Q: A phenylalanine on one of the target's helices meets several binder side chains at once. The target is a BTB domain-containing protein from Bilateria, and the design is a 94-residue minibinder.

Target sequence: MADLADDAVLFQASDFPSQGYSLMQDIRRQGKLCDVTLKVGDHKFTAHRIVLAATIPYFHAMFTHDMVECKQDEISIQGIEPSALEAMVNYAYCGQVQMDVTNVQSLLVAASFLQLHPVKEACCSFLEDR

Starting binder: GRSSSRRRRWREVFRILDNIVDIFLDIVRLHKEKGLSKEELVEYLHKKYNVSRSFAEKLVKAYLSSLGGSTVEIFQPLQEVYLNEYKRLKKELQ

Here is the predicted structure of the unmutated complex.
């Protein structure tokens, strides 16, 4: 019995977390398994609460904190441009955001509201040199 | 120079948003768990987050007006106060 523990081998699938997020993005784009809708004006974006909570601090607090826990299916967000919110939802699944002179200010507002500090700092750095 | 002035402008305008989640959580926790009064909440936010008492009063008033609603309702009024203050600061810097 004791010898069996010494013979154990750990298998680790390569790129498991990144492949998982990529597949969840594919599932989201198909509109499947989504359990929350984010609304900005007339625009709606469906997503998975678990992914938003895992990757975006604002939604982590909204969905998981014992005193705050939100159960509503649709969440209205004000003060964020629809394209910036969409970019932040994509960021939650892929860790990437494309910024340029036309969108960086709206991305900075969105990242600041959502407490996405790495994106906020990238936007600030972009603006400092432009 | 112009680049340096623009850098201060951007960071100053967005500083008020840095603490939005922490402020939401502190207001909820201190009110529900510690029973702090309106005045105690305002003073706490003023001291901890270095925001004006006037701004802190707007945040606490928005929270207290939303009591009995869902979590989303609580966040929305506080988020609106932050958005209005952001717009005010952006206008003043222009």
């Amino acid at each position: 019995m004791a010898d069996l523990a010494d013979d154990a081998v750990l298998f680790q699938a390569s790129d498991f977390p990144s492949q998982g997020y990529s597949l969840m993005q594919d599932i989201r784009r198909q509109g499947k398994l989504c359990d929350v809708t984010l609304k900005v004006g007339d625009h709606k974006f469906t997503a998975h609460r678990i992914v938003l909570a895992a990757t975006i601090p604002y939604f982590h607090a909204m969905f998981t904190h014992d005193m705050v826990e939100c159960k509503q299916d649709e969440i209205s967000i004000q003060g964020i441009e629809p394209s910036a919110l969409e970019a932040m939802v994509n960021y939650a699944y892929c860790g990437q955001v494309q910024m340029d002179v036309t969108n960086v200010q709206s991305l900075l507002v969105a990242a600041s509201f959502l407490q996405l500090h790495p994106v906020k700092e990238a936007c600030c750095s972009f603006l400092e040199d432009r | 120079g112009r680049s340096s002035s623009r850098r201060r402008r951007w960071r100053e305008v967005f500083r008020i948003l840095d603490n939005i989640v922490d402020i939401f959580l502190d207001i909820v926790r201190l009110h529900k768990e510690k029973g702090l009064s309106k005045e105690e909440l305002v003073e706490y936010l003023h001291k901890k987050y270095n925001v004006s008492r006037s701004f802190a009063e707007k945040l606490v008033k928005a929270y207290l007006s939303s009591l009995g609603g869902s979590t989303v309702e609580i966040f929305q009024p506080l988020q609106e106060v932050y958005l209005n203050e952001y717009k005010r600061l952006k206008k003043e810097l222009q």

How do they fit together?

A: That residue, target F113, touches binder helices 1, 2 and 5. All structures and outcomes here are computed, and none has been checked by experiment. Each round compares binder substitutions with the incumbent, the best design so far.

Q: Would F24V/R29Q/Q79L be a predicted gain or loss for binding?

A: A loss, with no reliable pose. In the incumbent, Q79 on helix 5 rests against target F113, while on helix 2, F24 grazes target Y58 and R29 has no lasting partner. The cause cannot be singled out.

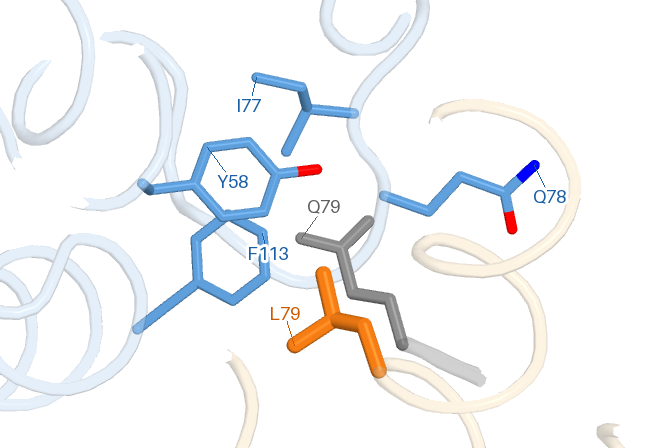
Q79L near target Y58 and F113, with the old side chain gray, the new one orange and target residues blue. In every panel, a dashed line is a polar contact in that particular model; some don't hold up in repeat predictions, and the text doesn't count them.

Q: Does F14M/D18A/L83N hold on as well in the prediction?

A: No, far less well, and its placement is uncertain. The substitutions remove F14's ring from target L108 and V109, loop residue D18's salt bridge to target K120, and L83's greasy contact with target G79 and F113. Any could matter.

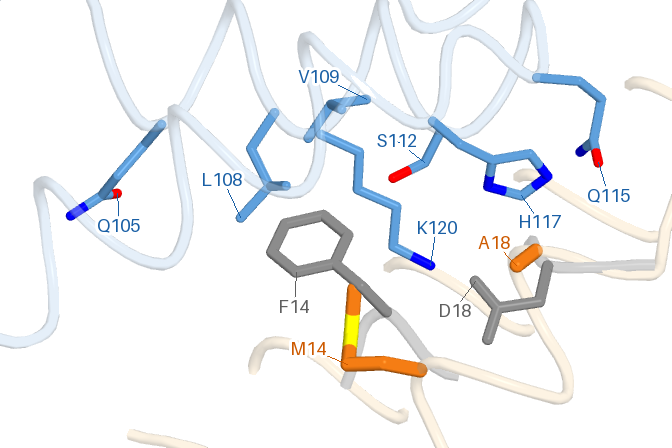
F14M/D18A laid onto the earlier pose, near target L108, V109 and K120.

Q: Is predicted binding lower or higher after K32Q/E73S?

A: Higher, making this the incumbent. K32 on helix 2 only brushes target M67, whereas glutamine hydrogen-bonds to target H65 and the backbone of target D66. Its amide may suit that loop. Position 73 has no steady contact either way, but the pose shifts, so credit is uncertain.

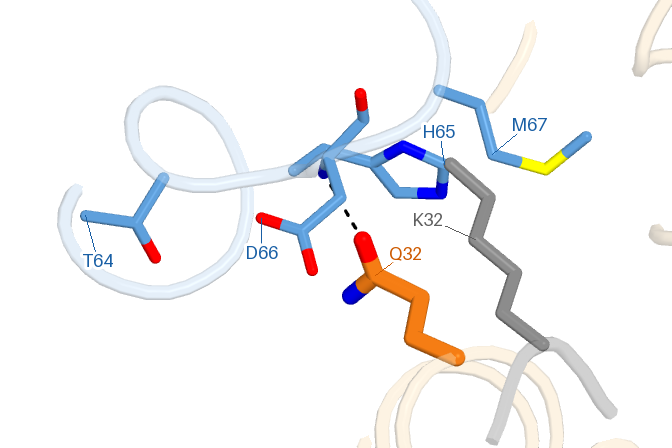
K32Q near target H65, D66 and M67, with the old binder laid onto the new pose.

Q: How is modelled binding affected by L67K/Q79E/Y82Q?

A: Very negatively, and no dependable pose emerges. In the incumbent, Q79 hydrogen-bonds to the backbone of target S76 and Q78, and Y82 both packs and hydrogen-bonds at target S112 and F113. Disturbing these seems a likelier cause than changing L67, a loop residue without a steady partner.

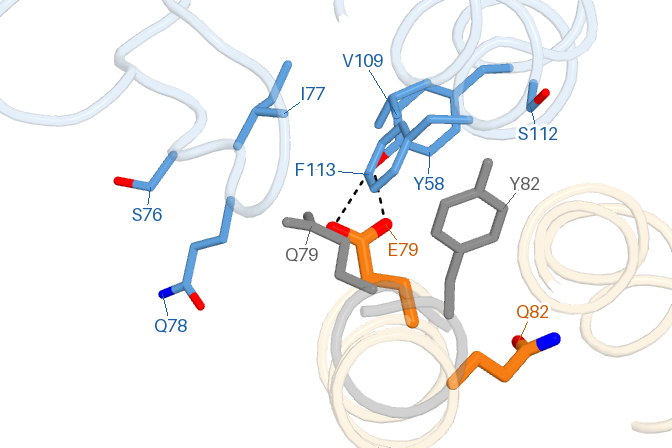
Q79E/Y82Q near target S76, Q78, S112 and F113.

Q: Is V72Y/L78M/Y86Q expected to be favourable?

A: No, unfavourable. Along helix 5, position 72 loses target I75, and Q86 hardly reaches target V109, where tyrosine packs. M78 keeps leucine's contact with target Y58, so lost packing at the other two positions is a plausible explanation.

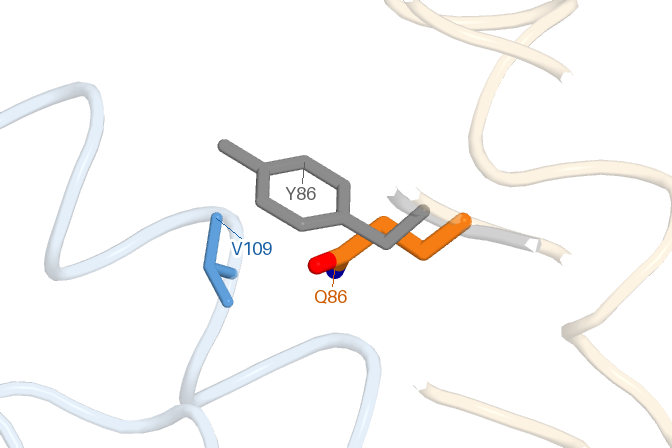
Y86Q beside target V109.

Q: Would W10F/L67Y be a computed gain or loss?

A: A gain, and it becomes the incumbent. W10 on helix 1 lies against target Q105, L108 and L127, yet neither new side chain has a steady contact here. The pose shifts, bringing binder L17 and I20 onto target F113. The benefit may be indirect.

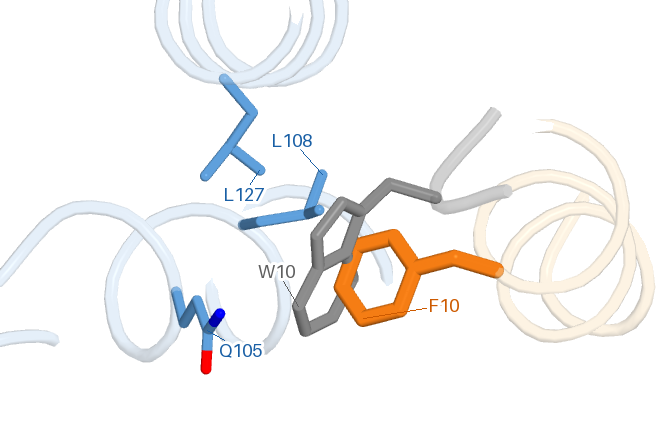
W10F near target Q105, L108 and L127.

Q: Is D18S/Y82Q predicted to hold on as well?

A: No, much less well. Serine reduces the salt bridge with target K120 to a hydrogen bond, which suggests that the charge matters. Q82 packs against target F113, which tyrosine only skims in this pose, but binder I20 loses that ring.

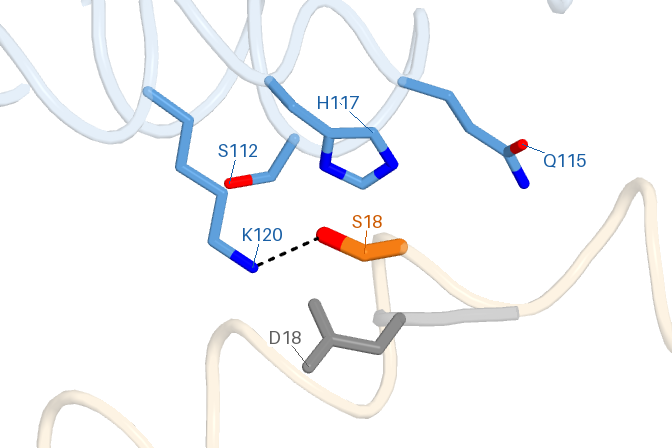
D18S near target Q115 and K120.

Q: Is expected binding lower or higher after R7M/L17F/I20V?

A: Higher, and all three are carried forward. Position 7 moves from target E128 to the hydrophobic target L127. F17 keeps leucine's contacts with target S112, F113 and Q115, while V20 stays on the last two. Binder F24 also reaches target F113, perhaps reflecting a snugger nonpolar cluster.

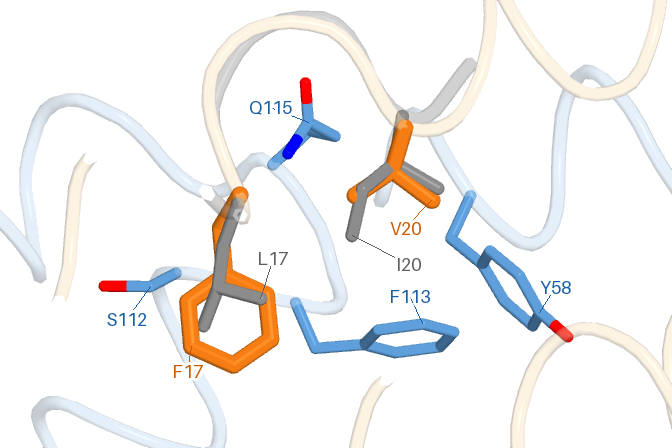
L17F/I20V near target S112, F113 and Q115.

Q: How does R11A/T71S/L83K affect predicted binding?

A: Negatively. Alanine gives up helix 1's salt bridge to target E128, serine lacks the methyl group that may help T71 pack on target M62, and K83 leaves target F113 while touching target Q78 and G79. Each could contribute.

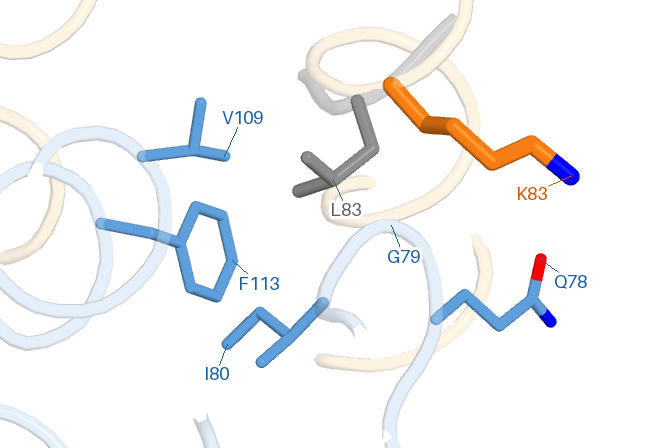
L83K near target Q78, G79 and F113.

Q: Is F17L/L83E favourable in the model?

A: No, strongly unfavourable. L17 keeps the same partners, but E83 loses hold of target G79 and F113, and the pose shifts. A carboxylate probably suits that nonpolar spot poorly.

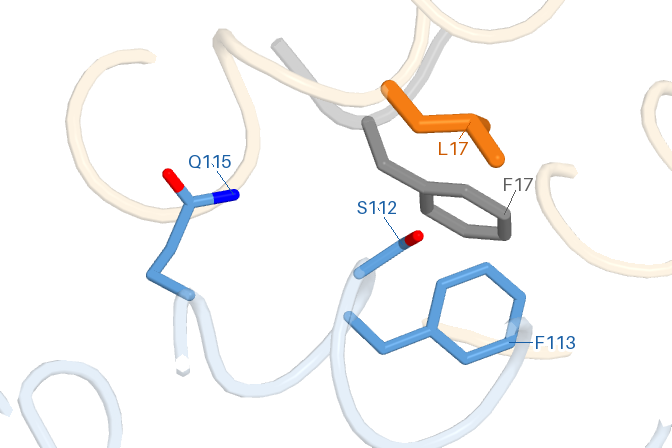
F17L beside target S112, F113 and Q115.

Q: Would F17M/L83A be a predicted gain or loss?

A: Neither, so the incumbent stays. Methionine preserves position 17's contacts, and alanine touches target Q78 instead of G79 and F113. In this pairing, a large side chain at 83 appears dispensable.

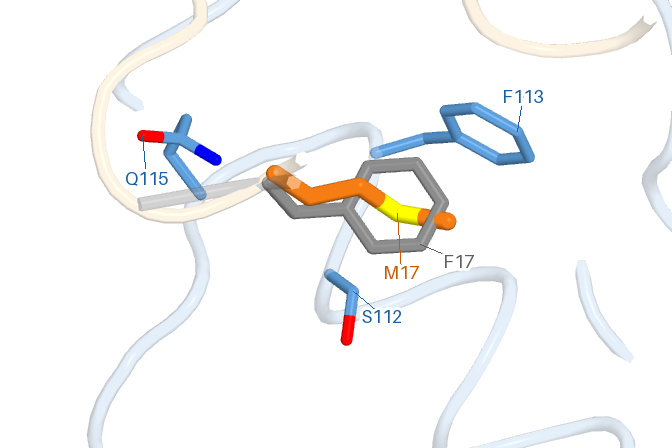
F17M beside target S112, F113 and Q115.

Q: Does F17L/Y67I/G69K hold on as well in the model?

A: No, far less well. L17 keeps target S112 but loses target F113, as does binder F24. Loop positions 67 and 69 make little contact before or after. F17L features in two large losses, which hints that leucine fits this incumbent poorly, though neither round isolates it.

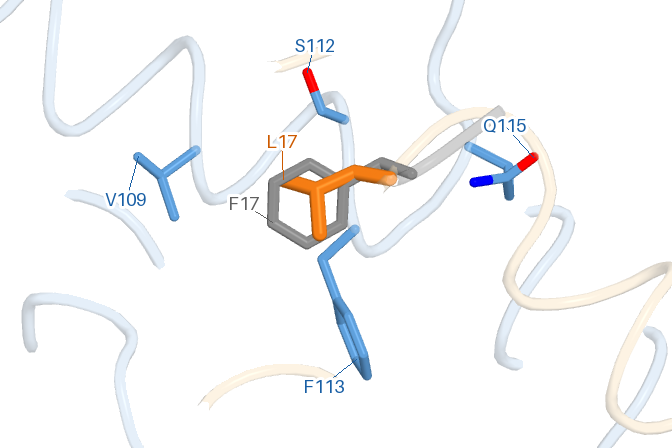
F17L near target V109, S112 and F113.

Q: Is computed binding lower or higher after M7I/F75L?

A: Much lower. I7 keeps target L127 and adds target E128. On helix 5, F75 spans target Y58, A61 and M62, but leucine misses A61, and binder F24 loses its packing too. The broad ring may support this whole patch.

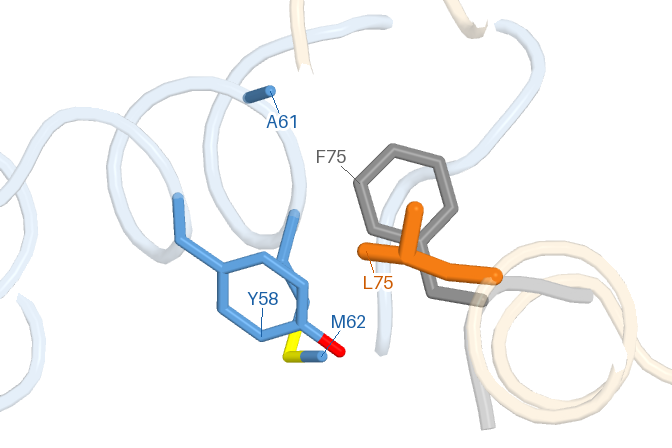
F75L beside target Y58, A61 and M62.

Q: How is expected binding affected by F17Y/F24D?

A: Negatively. Tyrosine retains position 17's contacts. F24 lies against target Y58 and F113, whereas aspartate scarcely reaches Y58. A short, charged side chain beside two aromatic rings is the likelier problem.

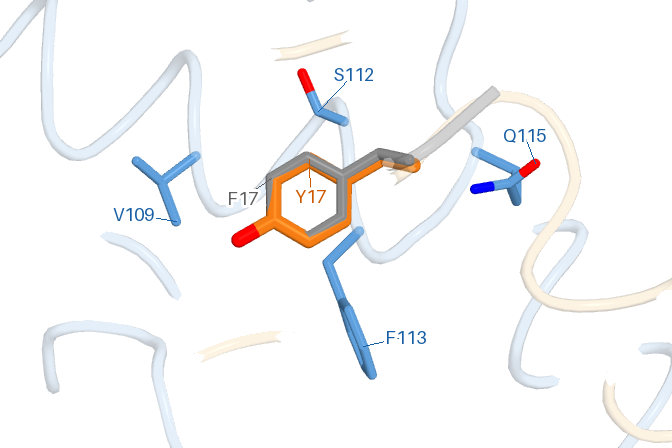
F17Y near target S112, F113 and Q115.

Q: Is Y82V/L83I predicted to be favourable?

A: Yes, and it takes over as incumbent. V82 still packs against target F113, while I83 keeps target G79 and exchanges F113 for target Q78. Binder T71 gains a hydrogen bond to target D66, and binder V72 reaches target F63. Compact, branched side chains may seat helix 5 better.

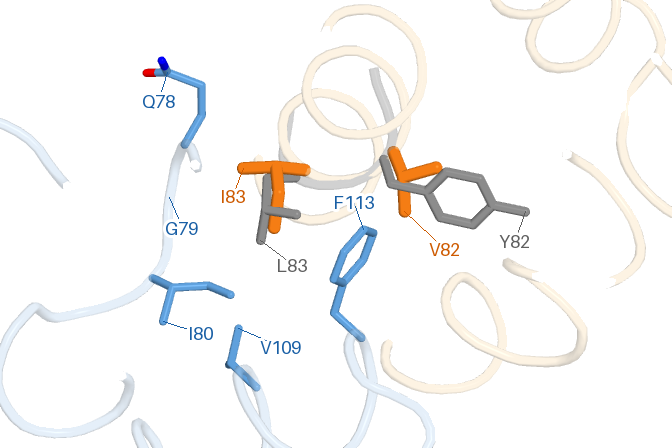
Y82V/L83I near target Q78, G79 and F113.

Q: Would F10L/T71S/Y86E be a modelled gain or loss?

A: A large loss, without a trustworthy pose. In this incumbent, F10 does pack against target Q105, L108 and L127, T71 engages target M62 and D66, and Y86 covers target V109. All three substitutions trim nonpolar surface, which may be the cost.

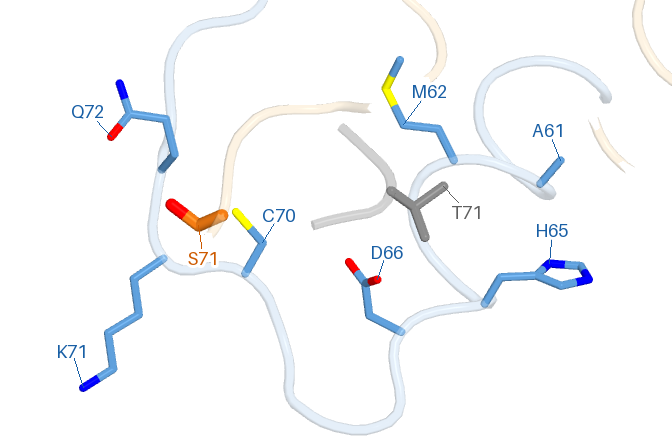
T71S laid onto the earlier pose, near target M62 and D66.

Q: Is I74P/Q79E expected to hold on as well?

A: No, much less well. E79 stays on target F113 and hydrogen-bonds to target Y58, but loses glutamine's bond to the target Q78 backbone. P74 touches target V68 where isoleucine has no steady partner, although proline can distort a helix.

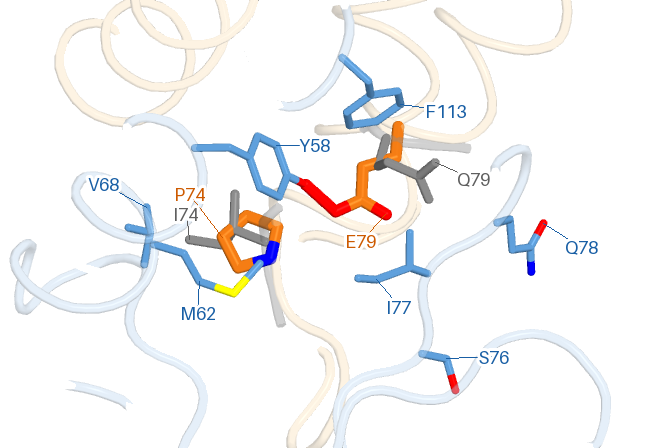
I74P/Q79E near target Y58, V68, Q78 and F113.

Q: Is predicted binding lower or higher after F14M/Y67K/Q79E?

A: Far lower. M14 keeps target L108 but loses target V109, and position 67 remains unengaged. E79 bonds to target Y58 and this time retains the target Q78 backbone bond, so losing that bond cannot be the general explanation. Placing a charge beside target I77 and F113 may be costly.

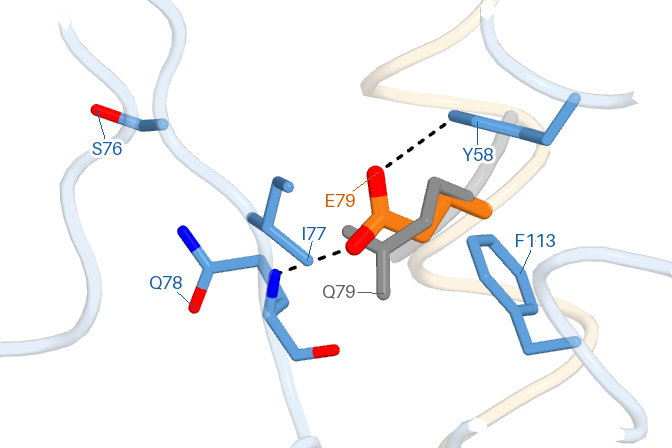
Q79E near target Y58, I77, Q78 and F113.

Q: How is computed binding affected by Q79E/V82Q?

A: Very negatively, with no credible pose. Both original residues pack against target F113, and both replacements are more polar. Every variant carrying Q79E fares much worse, as does every one with glutamine at 82, though always alongside other substitutions.

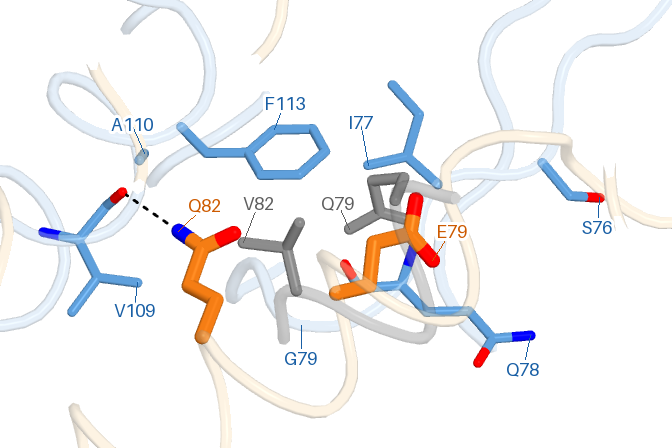
Q79E/V82Q near target I77, Q78 and F113.

Q: Which design is best overall?

A: The incumbent carrying R7M/W10F/L17F/I20V/K32Q/L67Y/E73S/Y82V/L83I. It is predicted to bind far better than the start, with a confidently modelled interface.

Final binder: GRSSSRMRRFREVFRIFDNVVDIFLDIVRLHQEKGLSKEELVEYLHKKYNVSRSFAEKLVKAYLSSYGGSTVSIFQPLQEVVINEYKRLKKELQ

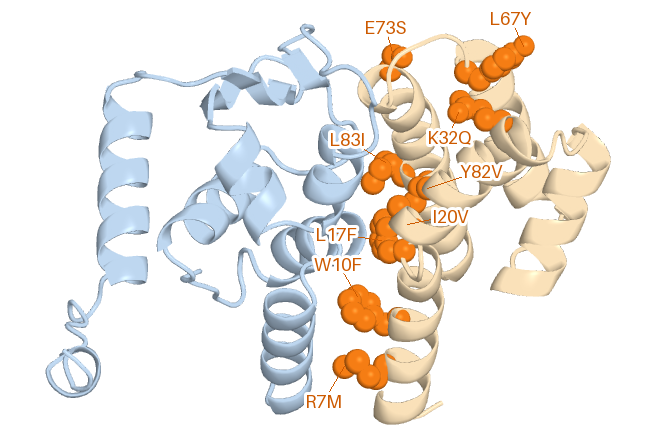
The final complex, with the target pale blue, the binder pale orange and side chains differing from the start as orange spheres.

Q: What does this target want from a binder?

A: The predictions favour uncharged packing around target F113, supplied by binder F17, V20, V82 and Q79, whose amide also suits the target Q78 backbone. They favour aromatic binder residues at 10, 14 and 86 over the target's Q105, L108, V109 and L127 surface, and at 24 and 75 against target Y58. Binder I83 adds nonpolar contact at target Q78 and G79. The favoured polar links join binder R11 to target E128, binder D18 to target K120, and binder T71 to target D66.

They disfavour charge at binder positions 24, 79 and 83, glutamine at 82, and replacing the rings at 14, 75 and 86. Because the substitutions come in groups, each single-position preference remains an inference.